# A minibinder against an Actinomycetota NTPase

## The starting design

The starting design was a helical minibinder of 69 residues, modelled against an NTPase from Actinomycetota. The target sequence may be only one domain of that protein. All structures here were predicted and all effects on binding were inferred from those models, so nothing was measured.

Target sequence: MSNNFLISGKPGSGKTTLVTKVVAALDTAGFKAGGFVTEEIKEGSTRVGFAVRDLKGDEAVLAHMNYKGKPRVGKYGVDLNAFEEIALAALRLGRDEADFLVADEIGRMEIKSDTFRATVLEVMNSVLPLLATIPEAGDEFISDLKRRDDIEVYIINTRNRDELEGVIYEAMREKLSC

Starting binder sequence: SMSGRGREVEREIDELERQLEAGASAEEARRILDRLNELEDSLPREDPRFLSRKFLKARRLVRAVIAAQ

The predicted pose of the binder on its target:
Amino acid sequence: MSNNFLISGKPGSGKTTLVTKVVAALDTAGFKAGGFVTEEIKEGSTRVGFAVRDLKGDEAVLAHMNYKGKPRVGKYGVDLNAFEEIALAALRLGRDEADFLVADEIGRMEIKSDTFRATVLEVMNSVLPLLATIPEAGDEFISDLKRRDDIEVYIINTRNRDELEGVIYEAMREKLSC
Amino acid sequence: SMSGRGREVEREIDELERQLEAGASAEEARRILDRLNELEDSLPREDPRFLSRKFLKARRLVRAVIAAQ
Repeated sequence: MSNNFLISGKPGSGKTTLVTKVVAALDTAGFKAGGFVTEEIKEGSTRVGFAVRDLKGDEAVLAHMNYKGKPRVGKYGVDLNAFEEIALAALRLGRDEADFLVADEIGRMEIKSDTFRATVLEVMNSVLPLLATIPEAGDEFISDLKRRDDIEVYIINTRNRDELEGVIYEAMREKLSC
Repeated sequence: SMSGRGREVEREIDELERQLEAGASAEEARRILDRLNELEDSLPREDPRFLSRKFLKARRLVRAVIAAQ
């Protein structure tokens, strides 16, 4: 029934780490991921921005405090063109080349792209399973995604993140092992 | 429930799978992948969920044929 697996949680709750572990476990089982992940950009202990990277290793700056233009989220300017070049290509190529897709994160920066929002809906409507991360609280778009009837939402916290790996792996493995 | 279009698509996926199993070339497998994408795009939203296992299986067969070349 559910084809979309959404990990929801606060910043720093381990969403990206959980995605990475599930992807690695499914890869060991023979299922190839497509799509993208985001990572913090740090200078020392200070977070100065975010990078987007596809699963083949191509990457770009998604957002940075030194960007002066728009759009902005908090203290970070968002480079939508660079984001779109990496993320949209990765999702589209993954449709043909992968067993499932990853979108880490469908978050406040990423949804500033109208094209990305449309692509998320296309992916969620498609046959390929989607493993994605989303904020715990969010804009109307994020709330609408959580109300779909074709999703499973996993709320991650420090108490359950080790257990969620196995739970999500088994749920996705069942869909993929037709 | 699945539409009449959905049943037609199901039968076509079965045929494409038979072509892949009968020894399709990498070039034929790529054409089959294009056809699978067209078939999926032609379905109402609800119908892809009923056919997802068949699409995923056929897509994996395509990739296996291409990888064997």

The binder lay with its second and third helices against a site made largely of loops. From helix 2, L33 and N37 met target D96, while N37, E40 and D41 gathered around target R95. Helix 3 presented R45 and R49 to the acidic target pair D149 and D150. Its middle residues, S52, F55 and L56, covered target V127, and farther along R59, R60 and R63 reached the region of target R95 to D99.

## L56R

Carrying L56R, the binder was predicted to be severely impaired relative to the running best, which was the starting design. L56, in the middle of helix 3, had rested against target V127, L128 and P129. With arginine there, the binder could not be placed reliably. Those three target residues form a nonpolar surface with no acid to pair with, so covering it with a charged group was probably costly. Leucine was kept.

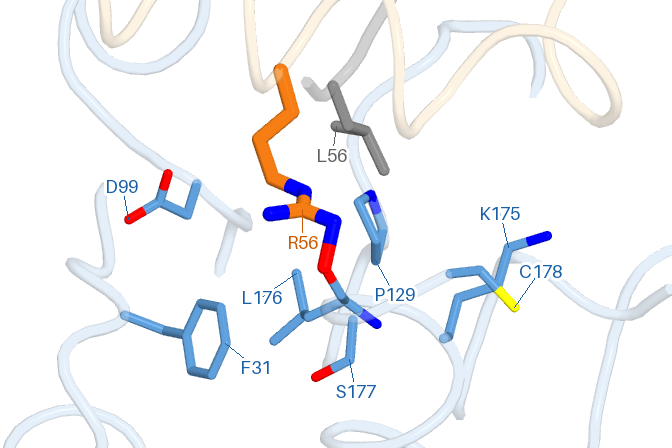
L56R near target F31, D99, P129 and K175 to C178, with the old side chain in gray, the new one in orange and target residues in blue. These views use one predicted model apiece and draw its polar contacts as dashes; the text counts only contacts that most of the models share.

## E40Q

According to the prediction, E40Q made the binder far worse at holding the target than the running best. E40, on helix 2, had formed a salt bridge with target R95, touched S126 and V127, and hydrogen-bonded to the V127 backbone. The candidate had no dependable binding position. Glutamine has nearly the same shape and can still make hydrogen bonds, which points to the negative charge as the important loss. Glutamate stayed.

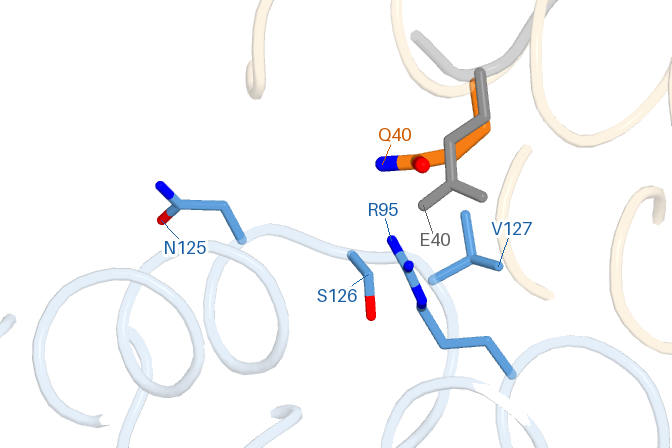
E40Q with target R95, N125, S126 and V127.

## D41E

The D41E change was computed to hurt binding badly and was dropped. D41, also on helix 2, had made its own salt bridge with target R95. Glutamate made no consistent contact with the target, and binder N37 no longer lay against R95. The charge was unchanged, so the extra methylene may have carried the carboxylate out of position and unsettled the residues around that arginine.

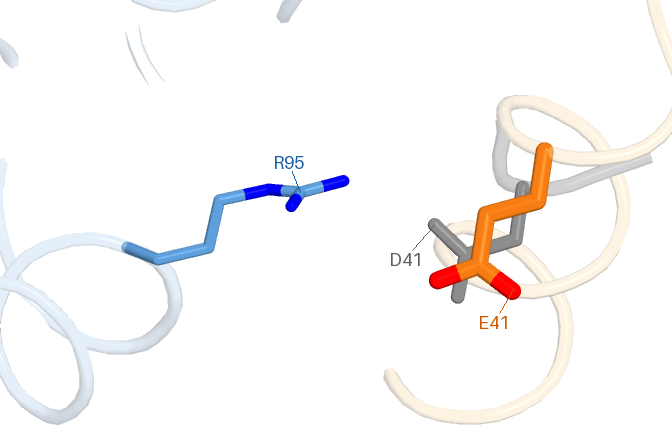
D41E beside target R95.

## S52E

With S52E, predicted binding deteriorated sharply relative to the running best. The small helix 3 serine had sat against target V127, and with glutamate the model gave no trustworthy complex. A longer, charged side chain probably fitted poorly against valine, although this candidate could not separate size from charge. The change was discarded.

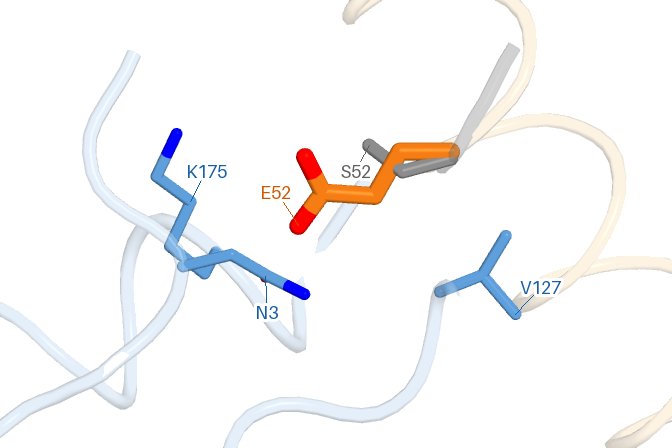
S52E laid onto the earlier design's pose, with target N3, V127 and K175.

## S52A

Carrying S52A, the binder was about unchanged in predicted binding from the running best. Alanine touched target V127 just as serine had, so the hydroxyl appeared dispensable. Together with S52E, this suggested that the position suits a small, uncharged residue. With no gain, serine remained.

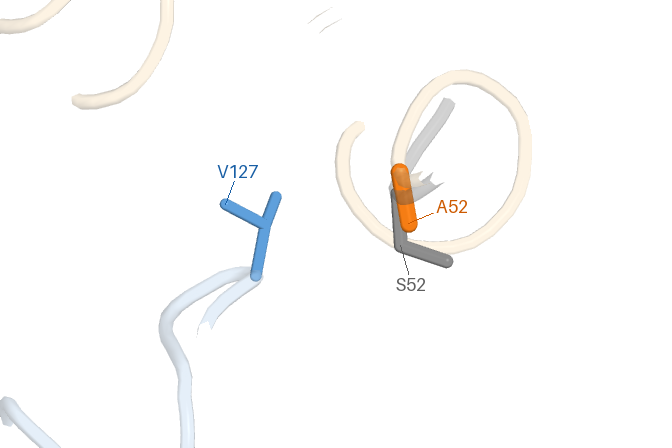
S52A against target V127.

## P48W

In the prediction, P48W made the binder worse at holding the target than the running best. P48, early in helix 3, had only grazed target N125 and V127, and the much larger tryptophan did no more. Meanwhile binder R49 lost its salt bridge with target D149. The ring may have disturbed its neighbour without finding a useful surface of its own. It was not carried forward.

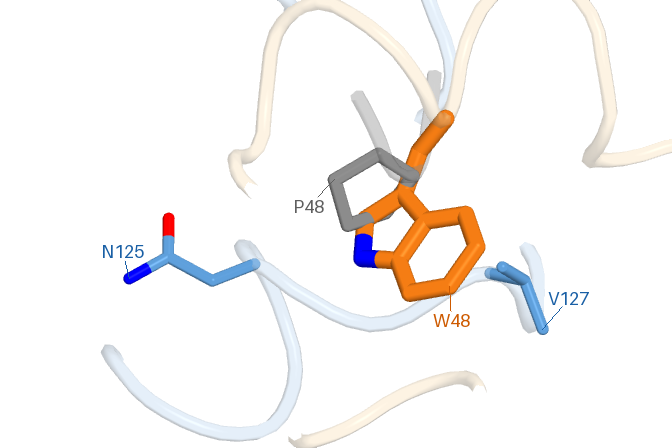
P48W near target N125 and V127.

## R60A

The R60A change did major harm to modelled binding. R60, late in helix 3, had hydrogen-bonded to the backbone of target G30, lain against F31 and D99, and formed a salt bridge with D99. The alanine candidate did not settle convincingly on the target. Arginine offers both a long stem for packing and a charged, hydrogen-bonding tip, and alanine removed them together, so their separate shares remained unknown. R60 was retained.

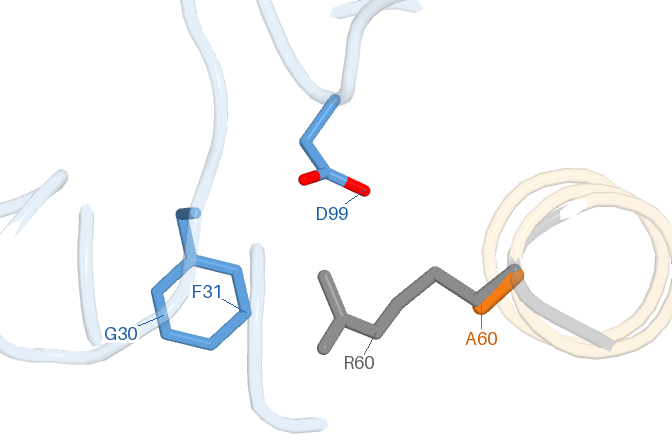
R60A laid onto the earlier design's pose, with target G30, F31 and D99.

## R49L

Relative to the running best, R49L was predicted to weaken binding greatly. R49, on helix 3, had paired with target D149 and rested against D150. Leucine only brushed target M1, and the binder shifted on the target. A branched nonpolar side chain was probably a poor match for this polar, acidic patch. The candidate was set aside.

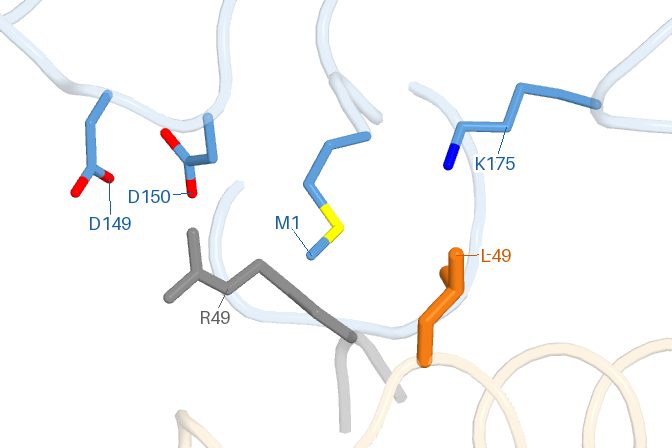
R49L with target M1, D149, D150 and K175.

## R49E

Carrying R49E, the binder was heavily impaired in computed binding against the running best. The arginine's contacts with target D149 and D150 gave way to a complex too uncertain to interpret. Reversing the charge would have put a carboxylate near those aspartates, making repulsion a likely cause. This change was also dropped.

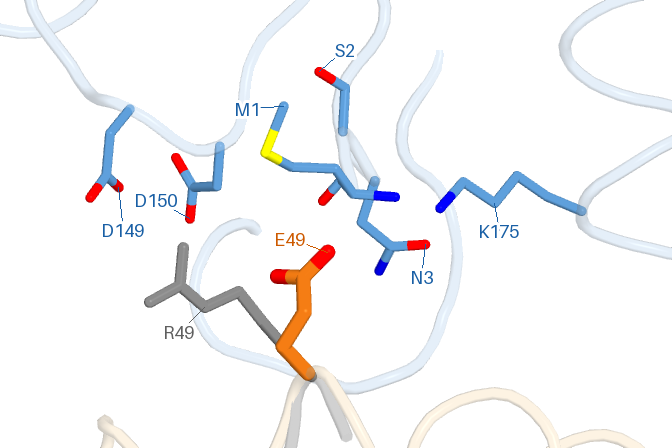
R49E laid onto the earlier design's pose, with target M1, S2, N3, D149, D150 and K175.

## R49Q

According to the prediction, R49Q left the binder roughly as good at holding the target as the running best. Glutamine gave up the contacts with target D149 and D150 and made no stable ones in their place. Losing the salt bridge therefore could not, by itself, explain the leucine and glutamate results. The position seemed to tolerate a polar residue as long as it was not acidic. Arginine stayed, since glutamine offered no advantage.

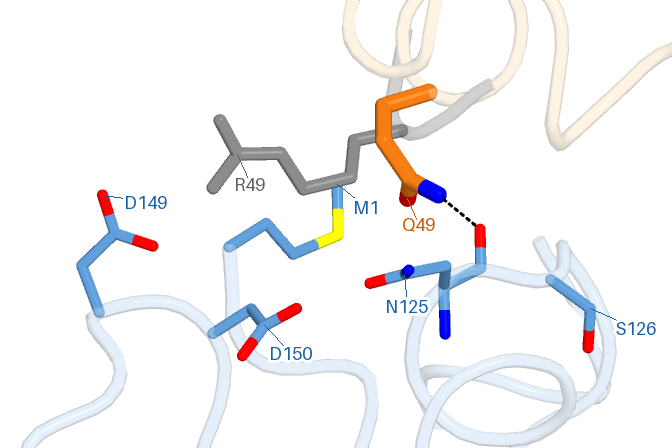
R49Q with target M1, N125, S126, D149 and D150.

## R59V

The R59V change was expected to hurt binding severely. R59, on helix 3, had hydrogen-bonded to the backbone of target R95 and lain along L128, despite being close to the positive charge of R95. With valine, no reliable arrangement emerged. Its short side chain cannot make that hydrogen bond and is less favorable in a helix, and these costs may have outweighed any relief of repulsion. The running best kept R59.

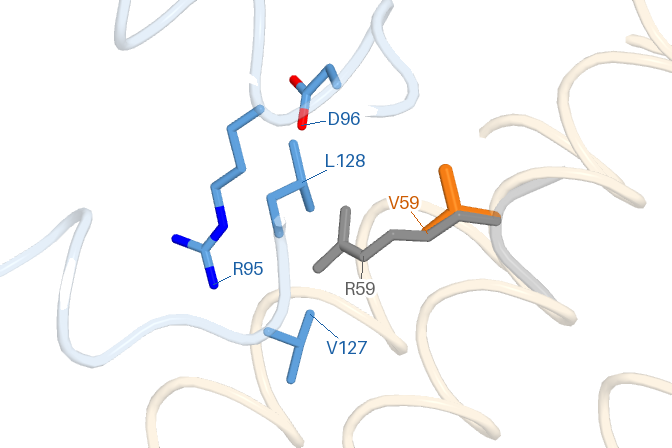
R59V laid onto the earlier design's pose, with target R95, D96, V127 and L128.

## F55Y

For F55Y, modelled binding deteriorated relative to the running best. Both phenylalanine and tyrosine at this helix 3 position leaned against target V127, so the contacts did not explain the decline. The added hydroxyl may have been unwelcome in a nonpolar setting. Phenylalanine was kept.

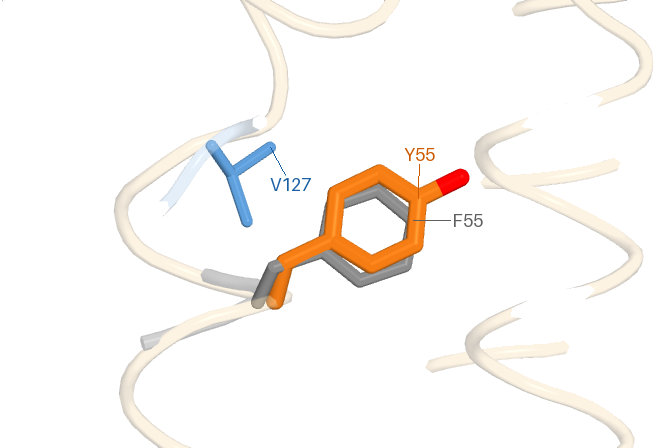
F55Y against target V127.

## E40R

Carrying E40R, the binder was predicted to bind far less well than the running best. The change removed the glutamate that linked target R95 with the V127 backbone, and the model could no longer position the binder with confidence. A positive charge facing R95 would be expected to repel it. Because neutral glutamine had also fared badly, loss of the carboxylate was the simplest shared explanation. E40 remained.

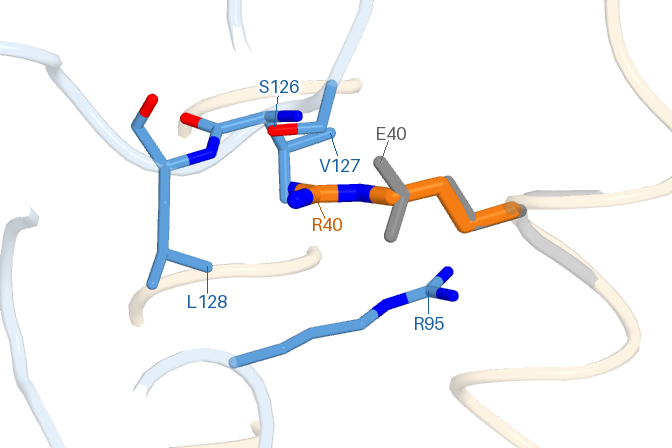
E40R laid onto the earlier design's pose, with target R95, S126, V127 and L128.

## R53K

The prediction was that R53K made the binder better at holding the target than the running best. R53, on helix 3, had made only glancing contact with target C178. Lysine hydrogen-bonded to the backbones of target E174 and S177, where the last helix runs out into the chain's end. Backbone carbonyls are often exposed at such a helix end, and lysine's compact amino group may have reached them more easily than arginine's broad tip. The R53K design became the running best.

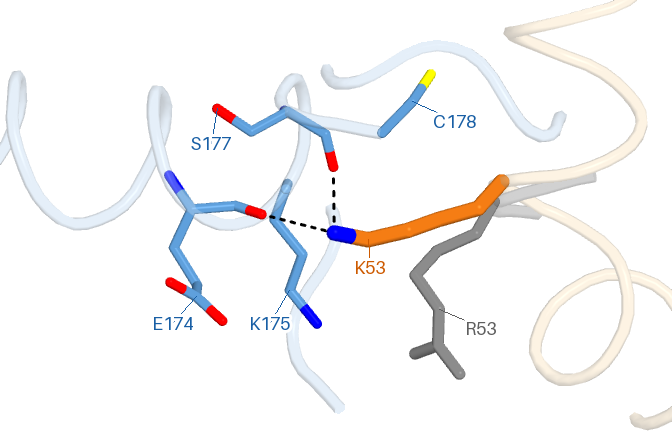
R53K with target E174, K175, S177 and C178.

## P48R

The P48R change, added to the R53K design, helped predicted binding by a large margin. Where proline had skimmed target N125 and V127, arginine hydrogen-bonded to the N125 backbone. Next door, binder R49 gained hydrogen bonds to the backbones of target M124 and S126, although it also came near the like charge of target R148. Binder R45 lost its hydrogen bond to N125.

The gain plausibly came from this wider rearrangement as well as from the new side chain. Tryptophan had been unfavorable here in the starting design, suggesting that a flexible hydrogen-bond donor mattered more than added bulk or simply removing proline. P48R/R53K became the running best.

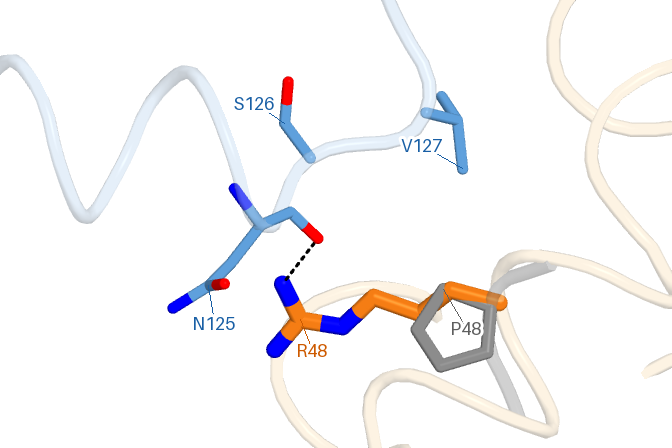
P48R with target N125, S126 and V127.

## R49E in the P48R/R53K design

Relative to the new running best, computed binding fell steeply with R49E. In this background R49 had touched target N3, hydrogen-bonded to the M124 and S126 backbones, and formed a salt bridge with D150. Glutamate again left the binder without a credible placement. It cannot donate hydrogen bonds to backbone carbonyls and would probably be repelled by D150, which nearby target R148 apparently did not offset. The change was discarded.

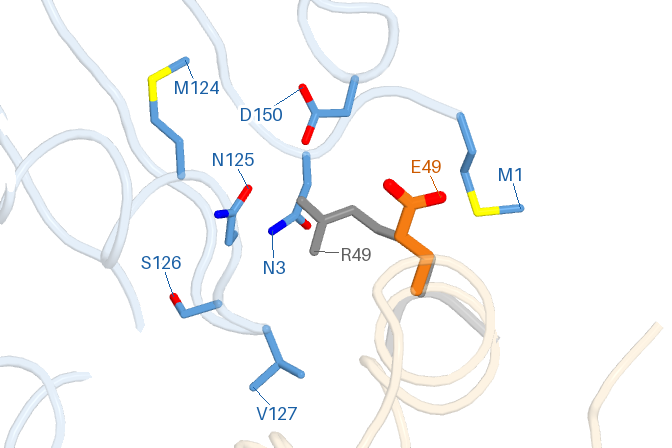
R49E laid onto the earlier design's pose, with target M1, N3, M124 to V127 and D150.

## The resulting design

The best design overall was P48R/R53K. It was predicted to bind far better than the starting design, and its interface was modelled with confidence.

Final binder sequence: SMSGRGREVEREIDELERQLEAGASAEEARRILDRLNELEDSLPREDRRFLSKKFLKARRLVRAVIAAQ

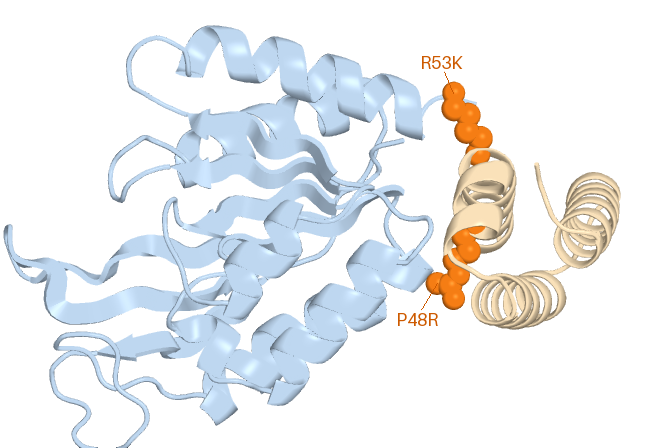
The whole final complex, with the target in pale blue, the binder in pale orange and the P48R and R53K side chains as orange spheres.

## What this target wants from a binder

The predictions favored a nonpolar centre surrounded by well-placed charges. Over target V127 to P129, they preferred leucine at binder position 56, phenylalanine over tyrosine at 55, and a small residue such as serine or alanine at 52. Facing target R95, they favored glutamate at 40 and aspartate at 41, with even conservative replacements proving costly. Long arginines were favored at 59, reaching the target R95 backbone, and at 60, reaching G30, F31 and D99. Binder L33, N37, R45 and R63 also made contacts but were never varied.

Both predicted gains came from marginal positions that acquired hydrogen bonds to the target backbone: arginine at 48 for N125, and lysine at 53 for E174 and S177. Position 49 suited arginine, with glutamine tolerated in the starting design. The models argued against charge at 52 or 56, leucine or glutamate at 49, tryptophan at 48, shortening 59 or 60, and removing or lengthening the acids that face target R95.